# Designing a minibinder for an Agromyces DUF4352 protein

A phenylalanine sits in a loop of our target, a DUF4352 domain-containing protein from Agromyces. A 74-residue minibinder meets it with an N-terminal loop and two helices.

Target sequence: MATKPNLVALAAAGAAVTMMLSGCSSAGPETKKVGESATFDIAVGESKLPVEVAVTSLEEAPAELAEAYADGDEVWFADIDFRYTGDAVDDPATLNILFSGIYAELANGDYLDTTFIGMEECGGAAGGSPTEIVEALASGETVSGCFPLSSDGDNGVTGVYVGSSNFDGGVVWRP

Starting binder: LLLFVVFSRDSRRASRRIRSDFSRALRHAKSREEAERIYRRFVNYAAAVEDEEEREDALEFLEELYEEAVEALR

Backbone model:
């Protein structure tokens, strides 16, 4: 009977369409509040590097810095804690790639690389050497850093994305 | 930690961002002294770019734009 197949087809089509749309529409990055930690994998080529990350602070840079260097753009400082939670690595230097996936989230939904404006001001006194940083990560210690972010014209900074450079997976922190 | 961020980036990404940020910073310079300070800072960032071709292209861009800015500030 045409009526029975129609009812079953509508339910099955609705379920199939819903499952396909739900899978596609729910693929965005996980979100966190500034101060919360996230445990996830940072994708690096074919590899996945398990981490615990927290954006512990997201604050506007001093107004003088933005006026002097940023030509009307906002500048923000993000303090970020990283801990590598994976298996022992043969060469700690391979862990330096964990810092390559840090981006500003912008109001239009775009992501923008960290800025060099404010880089010295964000870092203040120089932190540990690159060798000390990757050795600390390899030993399971938490490493902290400051990362300057900027707006892009009218698209202000709304958060911090940490993940891969293709934005597949990862986490966004917002105030 | 800041130099570590430069070294961990793709050389092409780093070079593009260095040039974009330099252009933005230099537009706001109000004196030759400010322009020189900005130039010296960004030369240090560009010099840390690992790929030789990307490094040299970034340094050339910085010098050309710096010379234009200094001339406009007379």

The structures are computer models, and every effect on binding is an estimate untested by experiment.

That phenylalanine is the target's F116. Residues mentioned with numbers below 60 belong to the binder, and the rest to the target. Each mutant is made from, and compared with, the baseline: the best design so far.

## Around the target's D113 and F116

Do R to Q at position 17 and D to E at position 57 damage binding?

Result: They don't; predicted binding improves. In helix 1, R17 lay along the target's L112, T115 and F116 and hydrogen-bonded to S150. The shorter Q17 keeps only F116, while the binder's R24 gains a hydrogen bond to T115. Position 57, in helix 3, makes no lasting contact either way. The contacts don't readily explain the gain. Both changes enter the baseline.

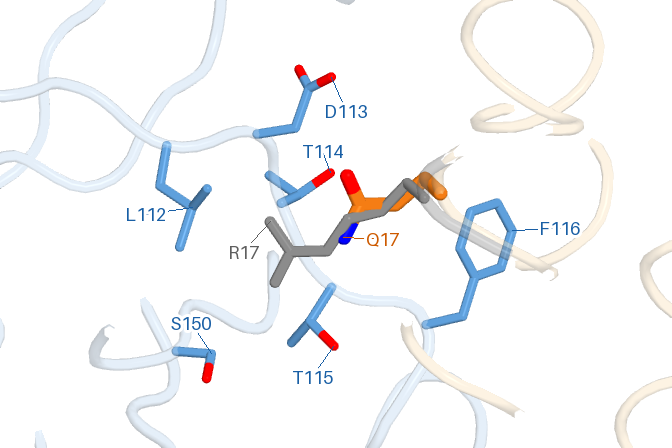
R to Q at position 17 near target T115, F116 and S150, with the old side chain gray, the new one orange and target residues blue. Here and below, any dashes link polar atoms that lie close in one sampled model; the discussion ignores those that don't recur across predictions.

Is a mutant with L to Y at position 3, R to K at 9 and I to L at 18 expected to keep, gain or lose binding?

Result: It is likely to gain. In the binder's loop, K9 keeps arginine's hydrogen bonds to the target's T114 and adds a salt bridge to D113, a plausible benefit. Y3 only grazes G127, and L18 rests against F116 as isoleucine did. No change can be credited alone, and all three carry forward.

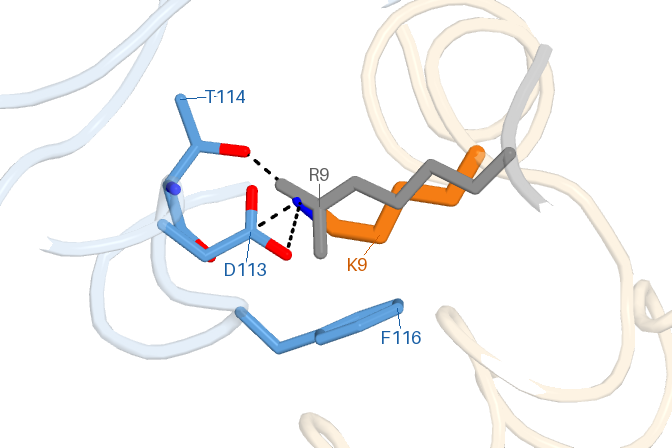
R to K at position 9, with target D113, T114 and F116.

What consequence do K to R at position 9 and Q to R at 17 have?

Result: Predicted binding weakens. R17 recovers its broad contacts, but R9 leaves the target's D113 and T114 for N96 and I97, and the binder's V5 loses F116 and P148. Lysine may hold the loop in place better. The baseline stays.

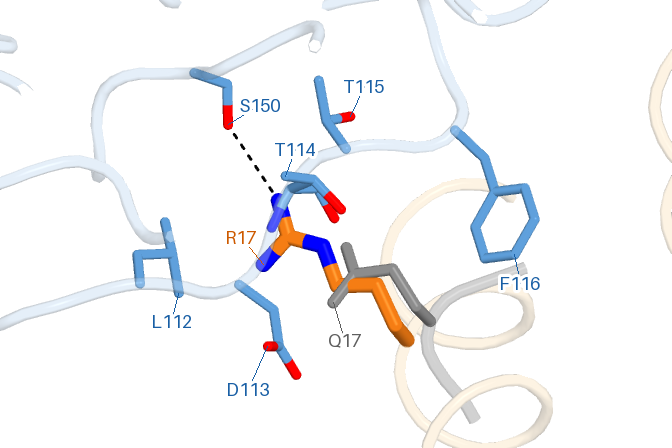
Q to R at position 17, with target L112 through F116 and S150.

## Helix 1 and its neighbors

Do R to N at position 13, R to K at 27 and I to V at 38 harm binding?

Result: They do; predicted binding suffers. R13 formed a salt bridge with the target's D113 and hydrogen bonds with Y103 and the S100 backbone. Short, neutral N13 holds none of these. K27 still pairs with D71 and V38 still meets Y69, so position 13 is the likeliest cause.

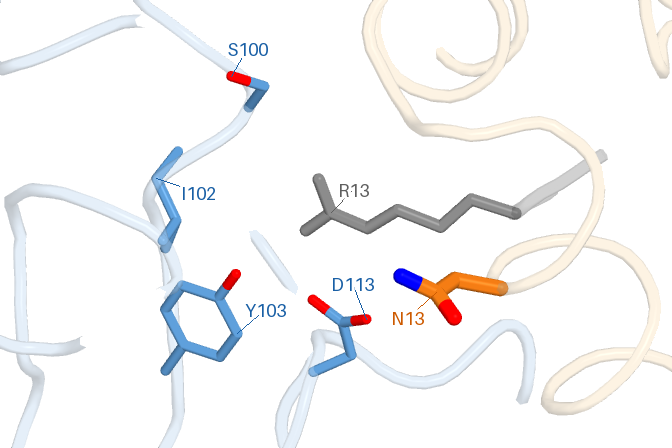
R to N at position 13, with target S100, Y103 and D113.

Should we expect Y to I at position 3, D to S at 21 and H to K at 28 to preserve, raise or lower binding?

Result: A large loss is likely, and the complex cannot be modeled reliably. In the baseline, D21 hydrogen-bonds to the target's T115 and F116 backbone, H28 bonds to the E67 backbone, and Y3 has little contact. Serine may be too short to replace aspartate, though the new contacts are unknown.

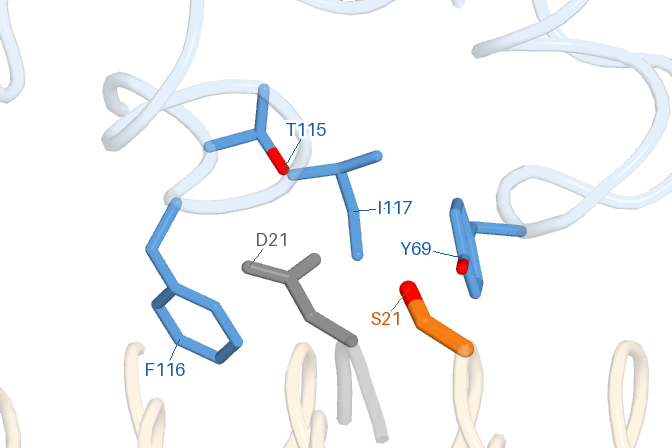
D to S at position 21, with target T115, F116 and I117.

How do S to L at position 8 and A to M at 14 affect binding?

Result: Modeled binding becomes weaker. L8 adds the target's N96 to serine's contact with F99, and M14 presses on F116, which alanine only brushed. Yet the binder's F4 loses F99 and G145, and V5 loses P148. The added bulk may displace the loop.

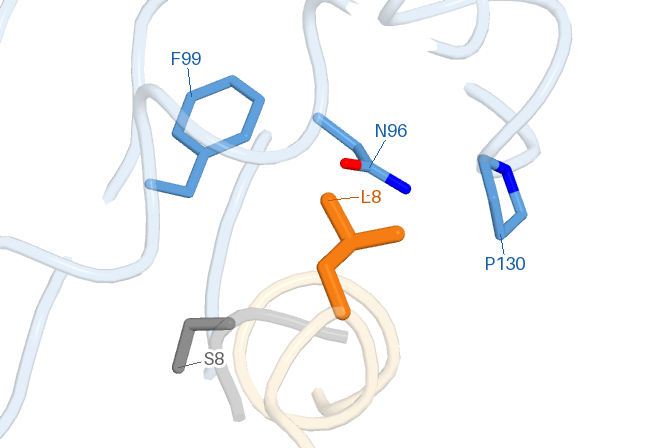
S to L at position 8 near target N96 and F99, with the old binder laid onto the new pose.

Does binding suffer from D to Y at position 21, R to F at 24 and Y to H at 45?

Result: It does, severely, in the prediction, and no trustworthy pose emerges. Aromatic rings cannot reproduce D21's carboxylate hydrogen bonds or R24's salt bridge to the target's D73. Helix 2 also gives up the tyrosine that covered F116, M119 and E120. Any of these could matter.

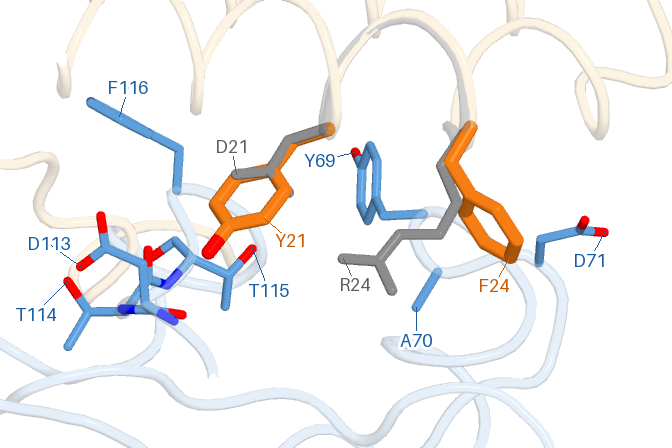
R to F at position 24 and D to Y at 21 near target D71, T115 and F116, with the mutant laid onto the baseline pose.

Is binding expected to hold, rise or fall with S to L at position 8, R to K at 13 and L to F at 18?

Result: It is likely to fall sharply. The binder shifts, L8 leaves the target's F99, and F18 still meets F116. K13 keeps the charge but scarcely reaches D113 and loses the bonds to S100 and Y103. Arginine's branched hydrogen-bonding tip seems to matter, although L8 and F18 may share the blame.

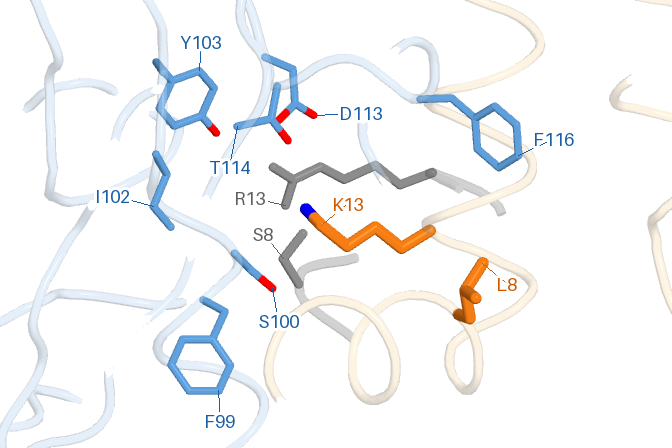
R to K at position 13 and S to L at 8, with target F99, S100, Y103 and D113.

What follows from L to Y at position 18, D to G at 21 and A to S at 25?

Result: Predicted binding becomes much weaker, with the binder's placement uncertain. L18 had rested against the target's F116, and A25 against Y69. Glycine removes D21's side chain and can loosen a helix. Every replacement of D21 accompanies a large loss, which suggests an anchor, though none is made alone.

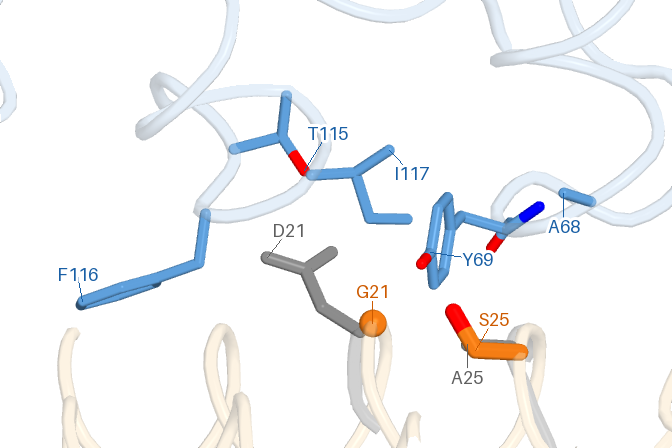
D to G at position 21 and A to S at 25 near target Y69, T115 and F116, with the mutant laid onto the baseline pose.

## The binder's N-terminal loop

Do S to H at position 8 and A to Y at 14 impair binding?

Result: They do, the model predicts. Y14 leans on the target's F116, while H8 trades F99 for faint contact with N96 and I97. The pose moves, and the binder's V5 loses F116 and P148, again suggesting crowding.

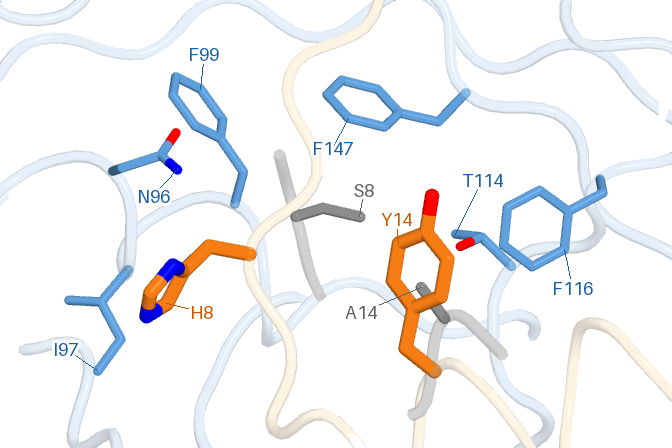
S to H at position 8 and A to Y at 14, with target N96, I97, F99 and F116.

Is a mutant with F to I at position 4, F to V at 7 and I to L at 38 likely to keep, gain or lose binding?

Result: It is likely to keep it. F7 covered the target's N96, F99, P130, I133 and V134, whereas V7 retains only P130. The pose shifts, and I4 leaves the strand around G145 to cover much of the vacated patch, perhaps compensating. L38 still meets Y69. The baseline stays.

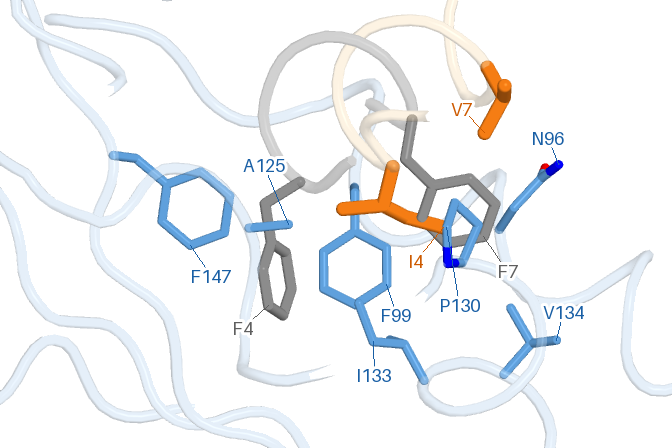
F to I at position 4 and F to V at 7, with target F99, P130, I133 and F147.

What effect do K to M at position 9, A to T at 14 and E to D at 34 have?

Result: Predicted binding weakens. Uncharged M9 loses the salt bridge to the target's D113 and the hydrogen bonds to T114, a likely cost. T14 touches F116 more firmly than alanine, but the binder's V5 again loses F116 and P148. Position 34 has no lasting contact before or after.

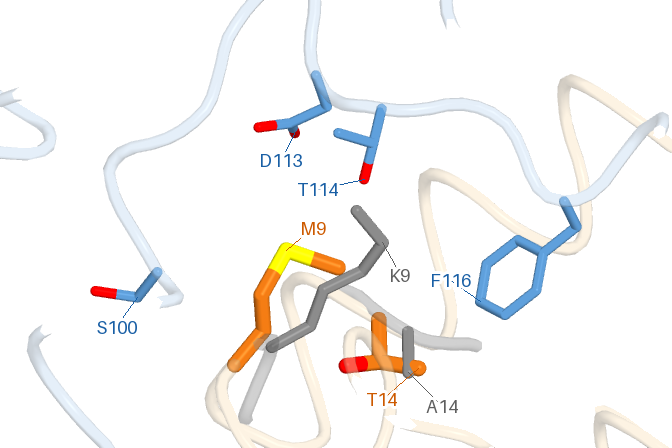
K to M at position 9 and A to T at 14, with target D113, T114 and F116.

Do F to L at position 4 and S to G at 8 damage binding?

Result: They don't; computed binding improves. L4 keeps the target's G145 and F147, giving up F99, I133 and S144 and gaining A125. G8 leaves F99 and skims N96, I97 and S100. The binder's Y3 gains M119 and V5 gains T114, though K9 loses its bond to the T114 backbone. Smaller residues may let the loop settle better. Both changes join the baseline.

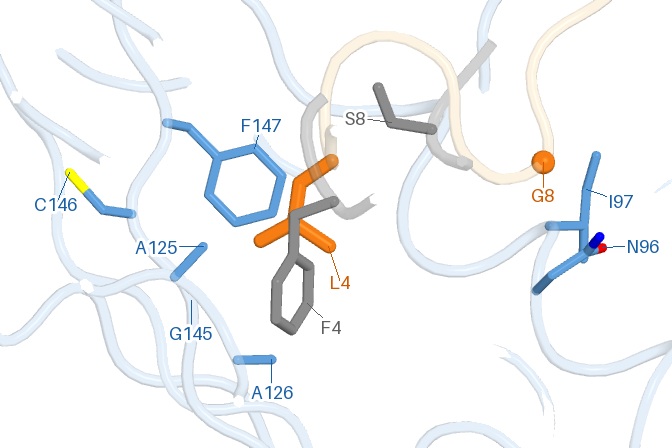
F to L at position 4 and S to G at 8, with target N96, A125, G145 and F147.

## Polar contacts along the helices

Are R to Q at position 13 and N to Y at 44 expected to maintain, strengthen or weaken binding?

Result: They are likely to weaken it. Q13 hydrogen-bonds to the target's D113 but lacks the salt bridge and the bonds to S100 and Y103. Y44, like asparagine, only grazes E120, so losing arginine is the more plausible cause.

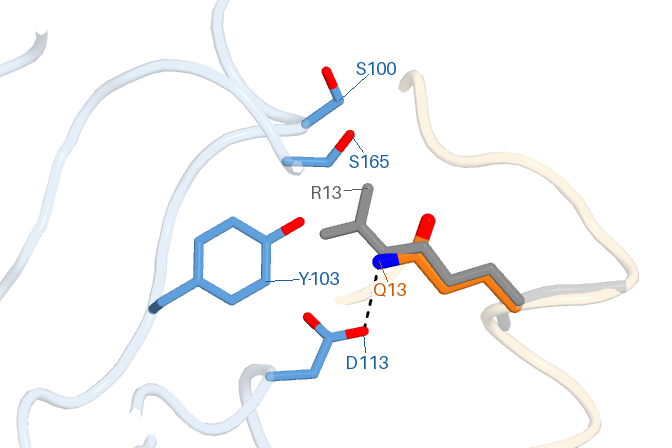
R to Q at position 13, with target S100, Y103 and D113.

What consequence do H to Q at position 28 and R to E at 37 have?

Result: Essentially none; predicted binding is about the same. Q28 preserves histidine's hydrogen bond to the target's E67 backbone and lies against A68, Y69 and D71. Position 37 hardly reaches Y69 with either charge. Neither change is kept.

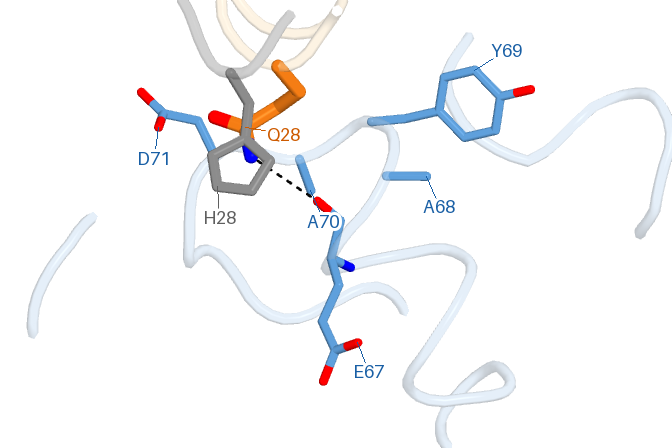
H to Q at position 28, with target E67, A68, Y69 and D71.

## What this target wants

The best design carries Y3, L4, G8, K9, Q17, L18 and E57. Its interface is modeled with confidence, and its predicted binding is far better than the starting binder's.

Final binder: LLYLVVFGKDSRRASRQLRSDFSRALRHAKSREEAERIYRRFVNYAAAVEDEEEREEALEFLEELYEEAVEALR

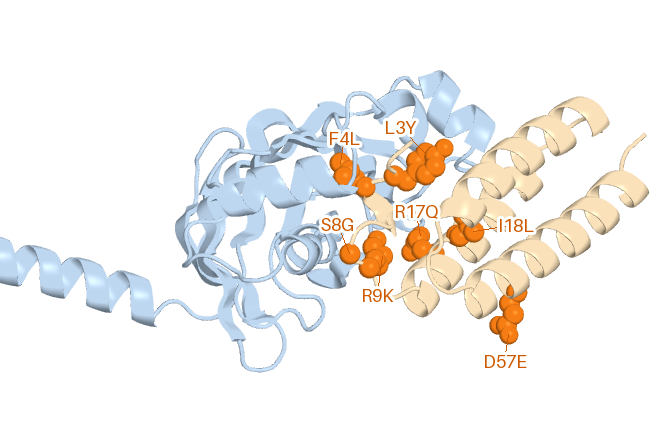
The final complex, with the target pale blue, the binder pale orange and side chains that differ from the start as orange spheres.

The predictions favor surrounding the target's F116 with the binder's hydrophobic V5, V6, L18, F42 and Y45, with glutamine at 17 alongside. Nearby, they favor precise polar partners: aspartate at 21 for T115 and the F116 backbone, arginine at 13 for D113, S100 and Y103, and lysine at 9 for D113 and T114. Positive side chains at 24, 27 and 41 pair with the target's acidic D73, D71, E120 and E121.

In the binder's loop, the models favor leucine at 4 together with glycine at 8, and they tolerate some rearrangement of the hydrophobic residues at 4 and 7. They advise against replacing D21, R13 or K9, or adding bulk at 8 and 14, even when it creates new contacts. Because the changes come in groups, each single-position preference remains an inference.